# Minibinder variants against an MmcQ/YjbR family protein

Target, an MmcQ/YjbR family DNA-binding protein from Paracoccaceae: MTDPEELYERLATAFLARPRVSKGKMLASEALRIDGKSFAYLSEAGLVLKLPEPMAAGLVDEMRATPLEVGKRVMREWVVIPAADRDHWESLMSDAMDFVGERRKS

Starting design, a 91-residue minibinder: SNLPVTIRIEFASGSILDVEIDSDKNARVTYRSKVTVEVDGDDITISADDIPPVEIALDDDDVIVQIGNKRFSRAEVTDKVNGKTVTVEVQ

Predicted starting complex, target first:
Amino acid sequence: MTDPEELYERLATAFLARPRVSKGKMLASEALRIDGKSFAYLSEAGLVLKLPEPMAAGLVDEMRATPLEVGKRVMREWVVIPAADRDHWESLMSDAMDFVGERRKS
Amino acid sequence: SNLPVTIRIEFASGSILDVEIDSDKNARVTYRSKVTVEVDGDDITISADDIPPVEIALDDDDVIVQIGNKRFSRAEVTDKVNGKTVTVEVQ
Repeated sequence: MTDPEELYERLATAFLARPRVSKGKMLASEALRIDGKSFAYLSEAGLVLKLPEPMAAGLVDEMRATPLEVGKRVMREWVVIPAADRDHWESLMSDAMDFVGERRKS
Repeated sequence: SNLPVTIRIEFASGSILDVEIDSDKNARVTYRSKVTVEVDGDDITISADDIPPVEIALDDDDVIVQIGNKRFSRAEVTDKVNGKTVTVEVQ
């Protein structure tokens, strides 16, 4: 089983090779960005992703993610995917990239 | 849009950091000593000698503030616009 940090670094490298993808600061972390907007970063708790609210809620309901908490607020579009589910990180990162990237079109 | 935003942070020392971010993402910072402001996309970092870095992330309609290892939502920091101070404890 690939170490979660090694897996994230490999995935991040692959995503950074795509057009419109870059990296940048998000708070104290380094995040992947699509068109300059953050969609993914790694935390101690797992992979943090910005996903459409219905998808994020579904993952939380299935106990495959936890919502990102900011102070007292529970974020509706940010979720944490634990390392136990890292087989799904790539597809969910792609979903996050598409979600955030499509929002920029309008 | 999440801008403009006004943030007041009171440290345990009693020092007060005021940050005003306008709709063009220009930051106006008031503090008792010299500050450094770094902007990287939608992320703003404010540094001074006697405080931990203050990180501000602008995320669609949300403003997230991180000081040390603690994060704060816009509601927790911006409610002081009406003269009320929301104290953010920093270790």

The target site is mostly strands and loops. It combines basic residues (K25, R33, K37, K50, K72, R73, R103) with hydrophobic ones (M26, L27, A28, V70, M75, W78). The starting binder forms salt bridges there through D40, D42, E55, D59, D60 and D62, while its A57, I64, Q66 and R71 gather around target L27. All structures and effects on binding are computed estimates, presumably reasonable but not measured.

Round 1. D43L and R71L replace two charged binder residues with leucine. D43 lies against target K25 and M26 and hydrogen-bonds to the L27 backbone; R71 touches target L27 and hydrogen-bonds to Y41 and, backbone to backbone, G71. Predicted affinity is compromised, and neither mutation is kept. The binder has no reliable placement, and the two effects cannot be separated here.

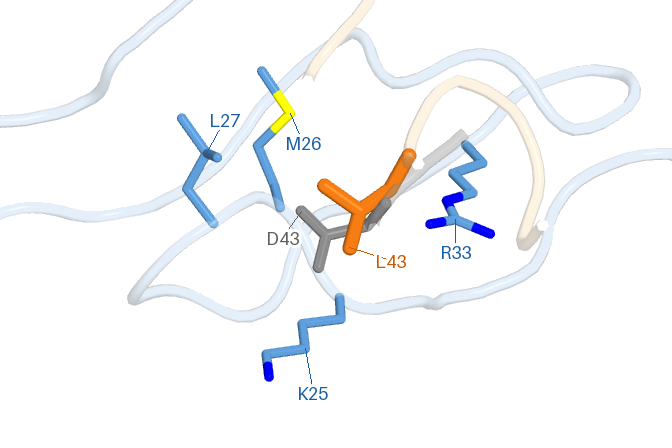
D43L beside target K25, M26, L27 and R33, with the old side chain gray, the new one orange and target residues blue. In every panel, a dashed line is a polar contact in that particular model; the description keeps to bonds found in a majority of the models.

Round 2. D43L alone changes the strand 5 aspartate that bonds to the target L27 backbone. The computed consequence is greatly weakened binding, so the starting design stands. No dependable complex forms in the model, probably because leucine cannot hydrogen-bond to the exposed target backbone.

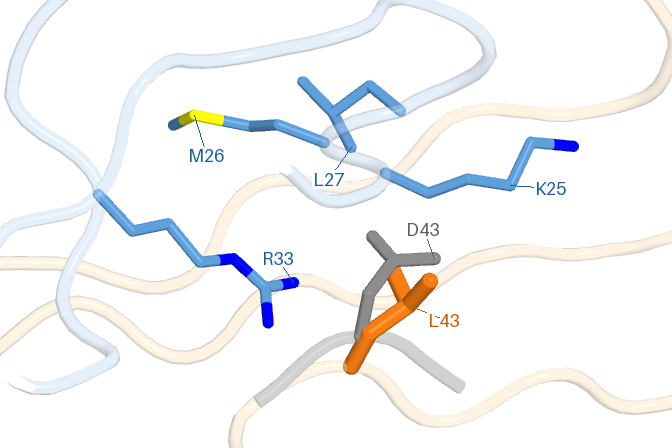
D43L with target K25, M26, L27 and R33.

Round 3. Q66I replaces a strand 7 glutamine that rests on target L27. In the prediction, it appears to compromise binding severely, and it is dropped. The binding geometry becomes uncertain, leaving no contacts to explain the loss; a branched, nonpolar side chain may fit less well than a flexible amide.

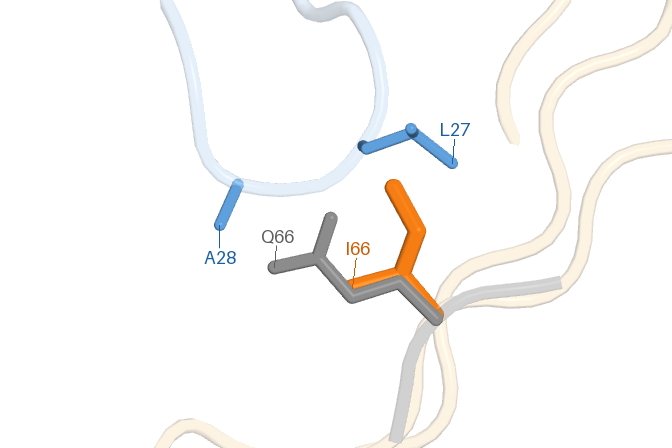
Q66I overlaid on the earlier design's pose, near target L27 and A28.

Round 4. F72Y adds a hydroxyl to a strand 8 ring that only grazes target V70. Following the mutation, the modelled complex shows essentially unchanged binding, and F72 stays. The tyrosine merely brushes target V70 and G71, which suggests a peripheral position.

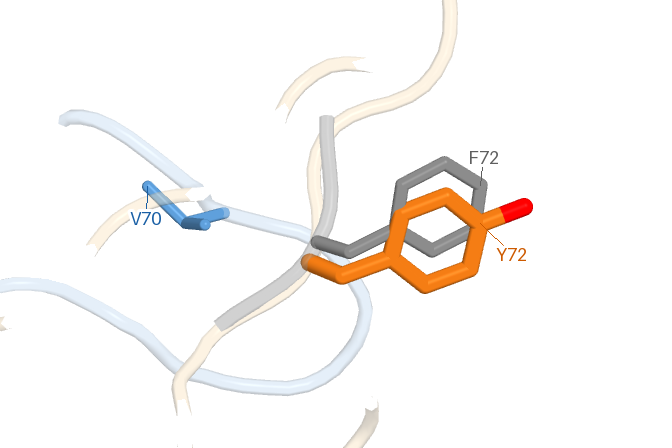
F72Y next to target V70.

Round 5. E55Y and I64F put aromatic rings on strands 6 and 7. E55 pairs with target K25 and touches L27, while I64 contacts target L27 and V70. The variant is expected to bind much more strongly and becomes the best design so far. Y55 covers target L27 and A28, and F64 spans target M26, L27, V70 and M75. Binder D43 gains a salt bridge to target R33, while binder T45 loses its hydrogen bond to target K25. Broader hydrophobic coverage probably outweighs the lost polar contacts, though neither mutation is tested alone.

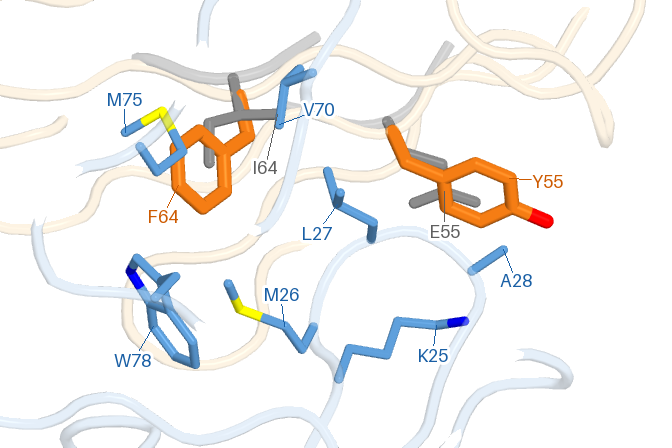
I64F and E55Y among target K25, M26, L27, A28, V70 and M75.

Round 6. D43N neutralizes the aspartate that now touches target K25, bonds to the L27 backbone and pairs with R33. Predicted affinity is improved, and N43 is carried forward. It gives up the salt bridge but hydrogen-bonds to the target backbone at both K25 and L27. An amide, which both donates and accepts hydrogen bonds, likely suits this backbone better than a carboxylate.

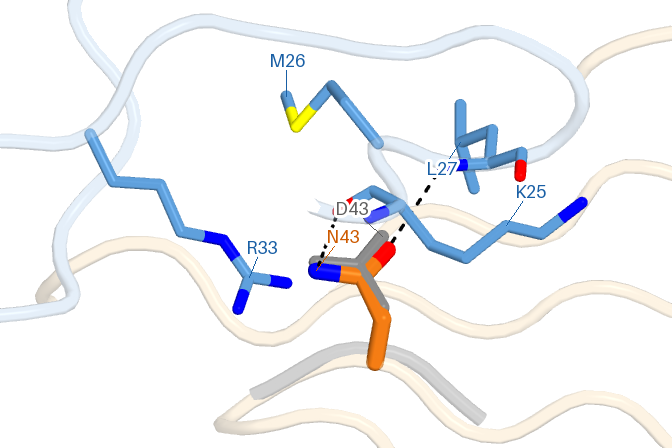
D43N with target K25, M26, L27 and R33.

Round 7. D42F, D59V and R74E are combined. D42 pairs with target K37, D59 pairs with target K50 and hydrogen-bonds to W78, and R74 sits near the like-charged target R73. The modelled consequence is much weaker binding, and the set is discarded. F42 and E74 make no lasting contact, V59 touches target M26 and W78, and binder D60 loses its bridge to target R103. The missing salt bridges are the likely cost.

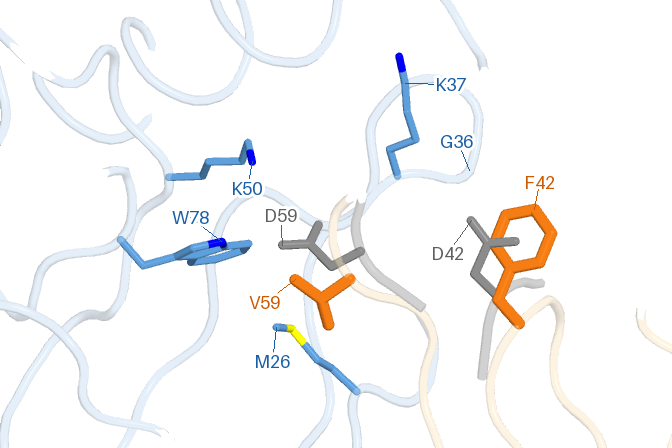
D59V and D42F with target M26, K37, K50 and W78.

Round 8. N43K alters the amide bonded to the target K25 and L27 backbone, and D59N neutralizes the partner of target K50 and W78. As computed, the pair appears to compromise binding heavily and is not kept. The binder finds no settled position. Adding a positive charge while removing a negative one plausibly works against so basic a site.

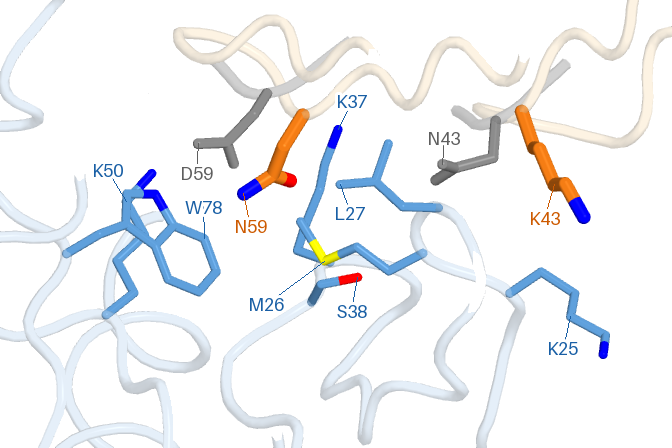
D59N and N43K with target K25, L27, K37, K50 and W78.

Round 9. R74K, E76V and V77Y change strand 9 and the loop before it. R74 lies near target R73, E76 hydrogen-bonds to the target K72 backbone, and V77 has no persistent contact. Following these mutations, the complex shows improved predicted binding, and all three are kept. K74 and V76 make no stable contact, but Y77 lies on target G71 and K72 and bonds to the K72 backbone. Binder S73 also gains a bond to the target V70 backbone. The tyrosine is a plausible contributor, although its effect is not isolated.

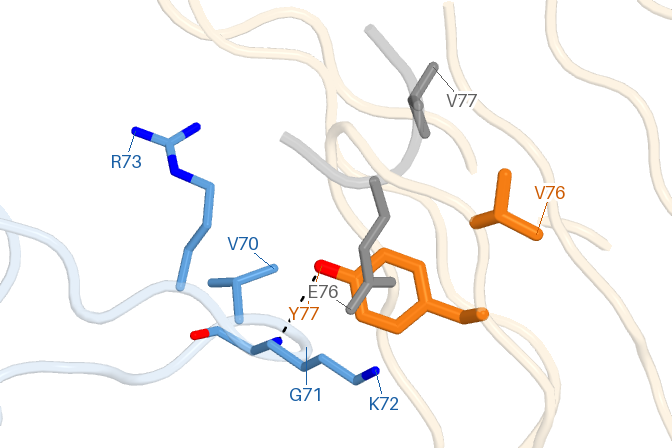
V77Y and E76V with target V70, G71, K72 and R73, the old binder overlaid on the new pose.

Round 10. N43F, R71Y and Y77E each change a residue bonded to target backbone: N43 at K25 and L27, R71 at G71, and Y77 at K72. R71 also contacts target L27, Y41 and V70. The variant is expected to bind far more weakly than the best design so far and is set aside. Its placement is unreliable. N43F may repeat the problem of leucine at that position, but the other mutations could contribute.

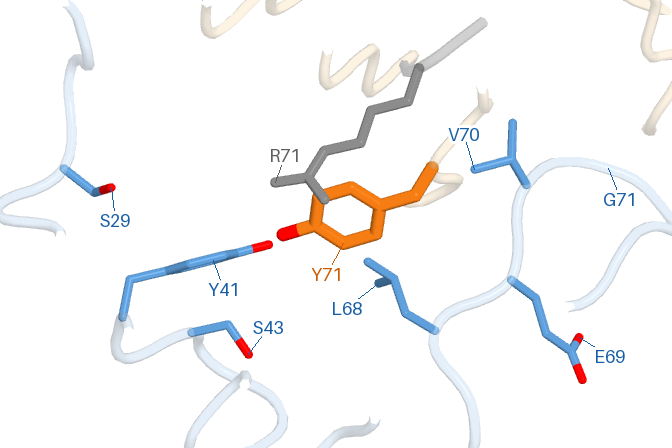
R71Y near target Y41, E69, V70 and G71.

Round 11. D59A and D60S remove adjacent carboxylates. Both pair with target K50; D59 also bonds to target W78, and D60 pairs with target R103. Predicted affinity is severely compromised, so both aspartates stay. No well-defined complex emerges, consistent with this acidic pair anchoring the binder.

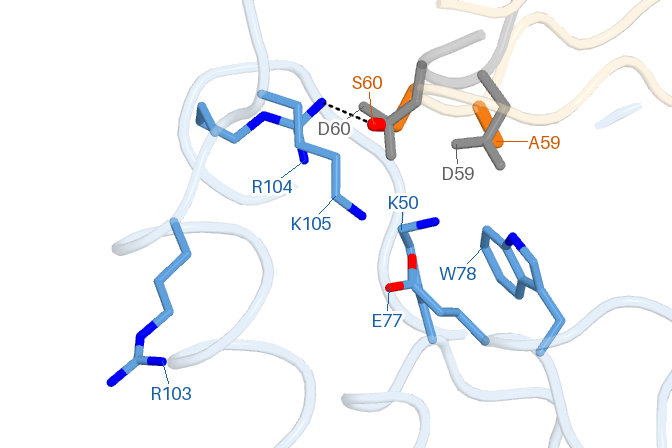
D60S and D59A with target K50, E77, W78 and R103.

Round 12. Y55T, D60E and D62N come together. Y55 rests on target K25, L27 and A28, D60 pairs with target K50 and R103, and D62 with target R73. The computed consequence is sharply weakened binding, and none is kept. Without a trustworthy geometry, the smaller side chain, the longer acid and the lost charge all remain possible causes.

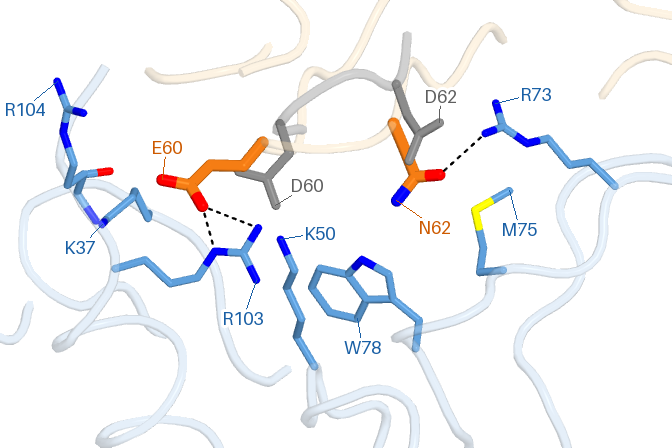
D60E and D62N with target K50, R73, M75 and R103.

Round 13. D40G removes a strand 4 side chain from a residue that pairs with target R33 and bonds to the K25 backbone, while Y55M replaces the ring over target K25, L27 and A28. In the model, the pair appears to compromise binding greatly and is dropped. The binder cannot be placed with confidence. A lost salt bridge, a more flexible strand or reduced ring packing could each be responsible.

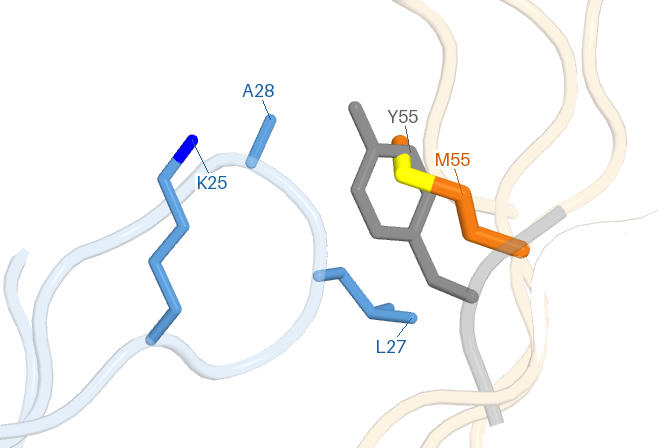
Y55M with target K25, L27 and A28.

Round 14. N43D, D62V and F64S affect strands 5 and 7. N43 bonds to the target K25 and L27 backbone, D62 pairs with target R73, and F64 covers target L27, V70 and M75. Following these mutations, modelled binding is badly impaired, and the variant is discarded. The docking is uncertain. Since aspartate at 43 allows a defined complex in round 5, losing the ring, the D62 charge or both probably adds to the damage.

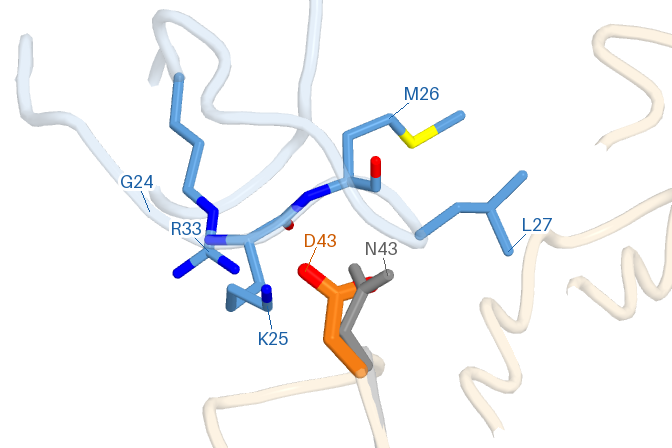
N43D overlaid on the earlier design's pose, with target K25, M26, L27 and R33.

Round 15. R71L alone replaces the strand 8 arginine that touches target L27 and V70 and bonds to Y41 and G71. The variant is expected to bind about on par with the best design so far and is not adopted. L71 loses the bond to target Y41 but retains the packing and the backbone bond to target G71, suggesting that arginine's charged tip is dispensable.

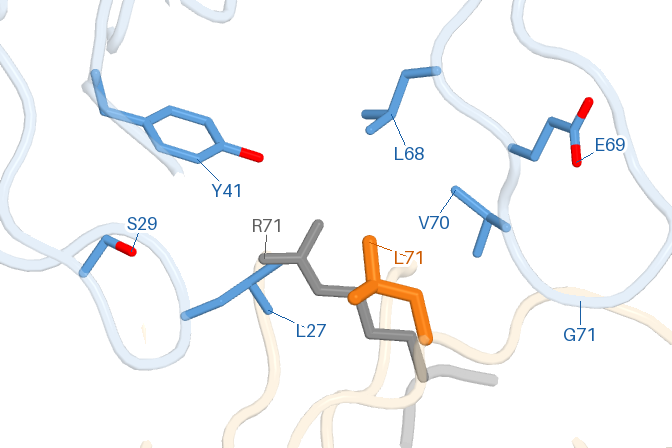
R71L with target L27, Y41, V70 and G71.

Round 16. N43D accompanies the loop mutations N69D and S73A. N43 bonds to the target K25 and L27 backbone, N69 has no regular partner, and S73 bonds to the target V70 backbone and touches R73. Predicted affinity is compromised, and the set is not kept. D43 regains the bridge to target R33, D69 stays unengaged, and A73 still touches target R73. Losing the bonds from these positions to the target K25 and V70 backbone is a likely cause, in line with round 6.

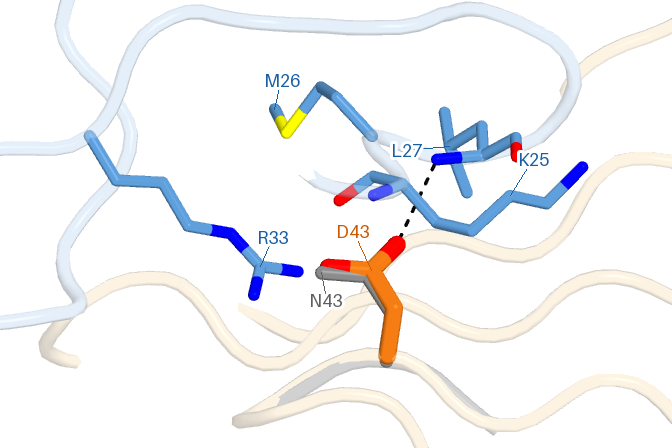
N43D with target K25, M26, L27 and R33.

Round 17. R71L is combined with A75G and V76E. R71 contacts target L27, Y41, V70 and G71, whereas A75 and V76, on strand 9, have no consistent partners. The computed consequence is strengthened binding, and all three are kept. L71 holds on to target V70 and G71, G75 remains unengaged, and the E76 backbone bonds to target K72. Binder F64 and S73 gain packing on target M26 and V70, respectively. Because R71L alone is neutral, the gain may come from strand 9 settling against the basic target loop, or from the combination.

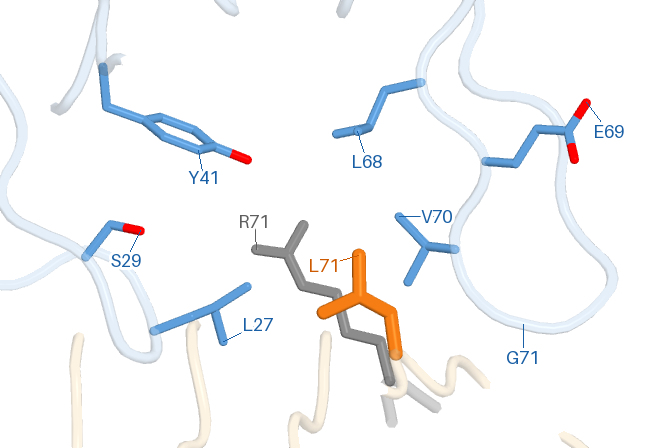
R71L beside target L27, Y41, V70 and G71.

The best design overall comes from round 17. It carries D43N, E55Y, I64F, R71L, R74K, A75G and V77Y, has a confidently modelled interface, and is predicted to bind far better than the start.

Final sequence: SNLPVTIRIEFASGSILDVEIDSDKNARVTYRSKVTVEVDGDNITISADDIPPVYIALDDDDVFVQIGNKLFSKGEYTDKVNGKTVTVEVQ

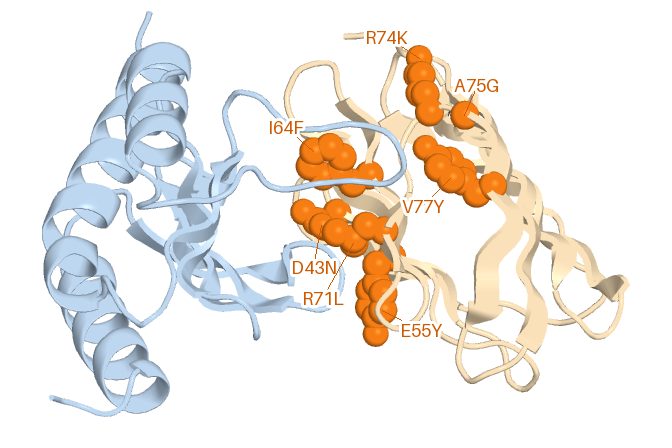
The final complex, with the target pale blue, the binder pale orange and side chains that differ from the start as orange spheres.

Against this target, the predictions favor an aromatic center surrounded by acids. Binder Y55 and F64 together cover target M26, L27, A28, V70 and M75. Binder D40, D42, D59, D60 and D62 meet target R33, K37, K50, R103 and R73, although these acids are only tested in combined mutations. Exposed target backbone favors hydrogen-bonding partners: the binder amides N43 and Q66 for target K25, L27 and A28, and binder S73, E76 and Y77 for the target V70–K72 loop. Binder position 71 bonds through its backbone and accepts arginine or leucine. The predictions argue against hydrophobic replacements at binder positions 43 and 66, and against combinations that strip the acids or remove the central rings.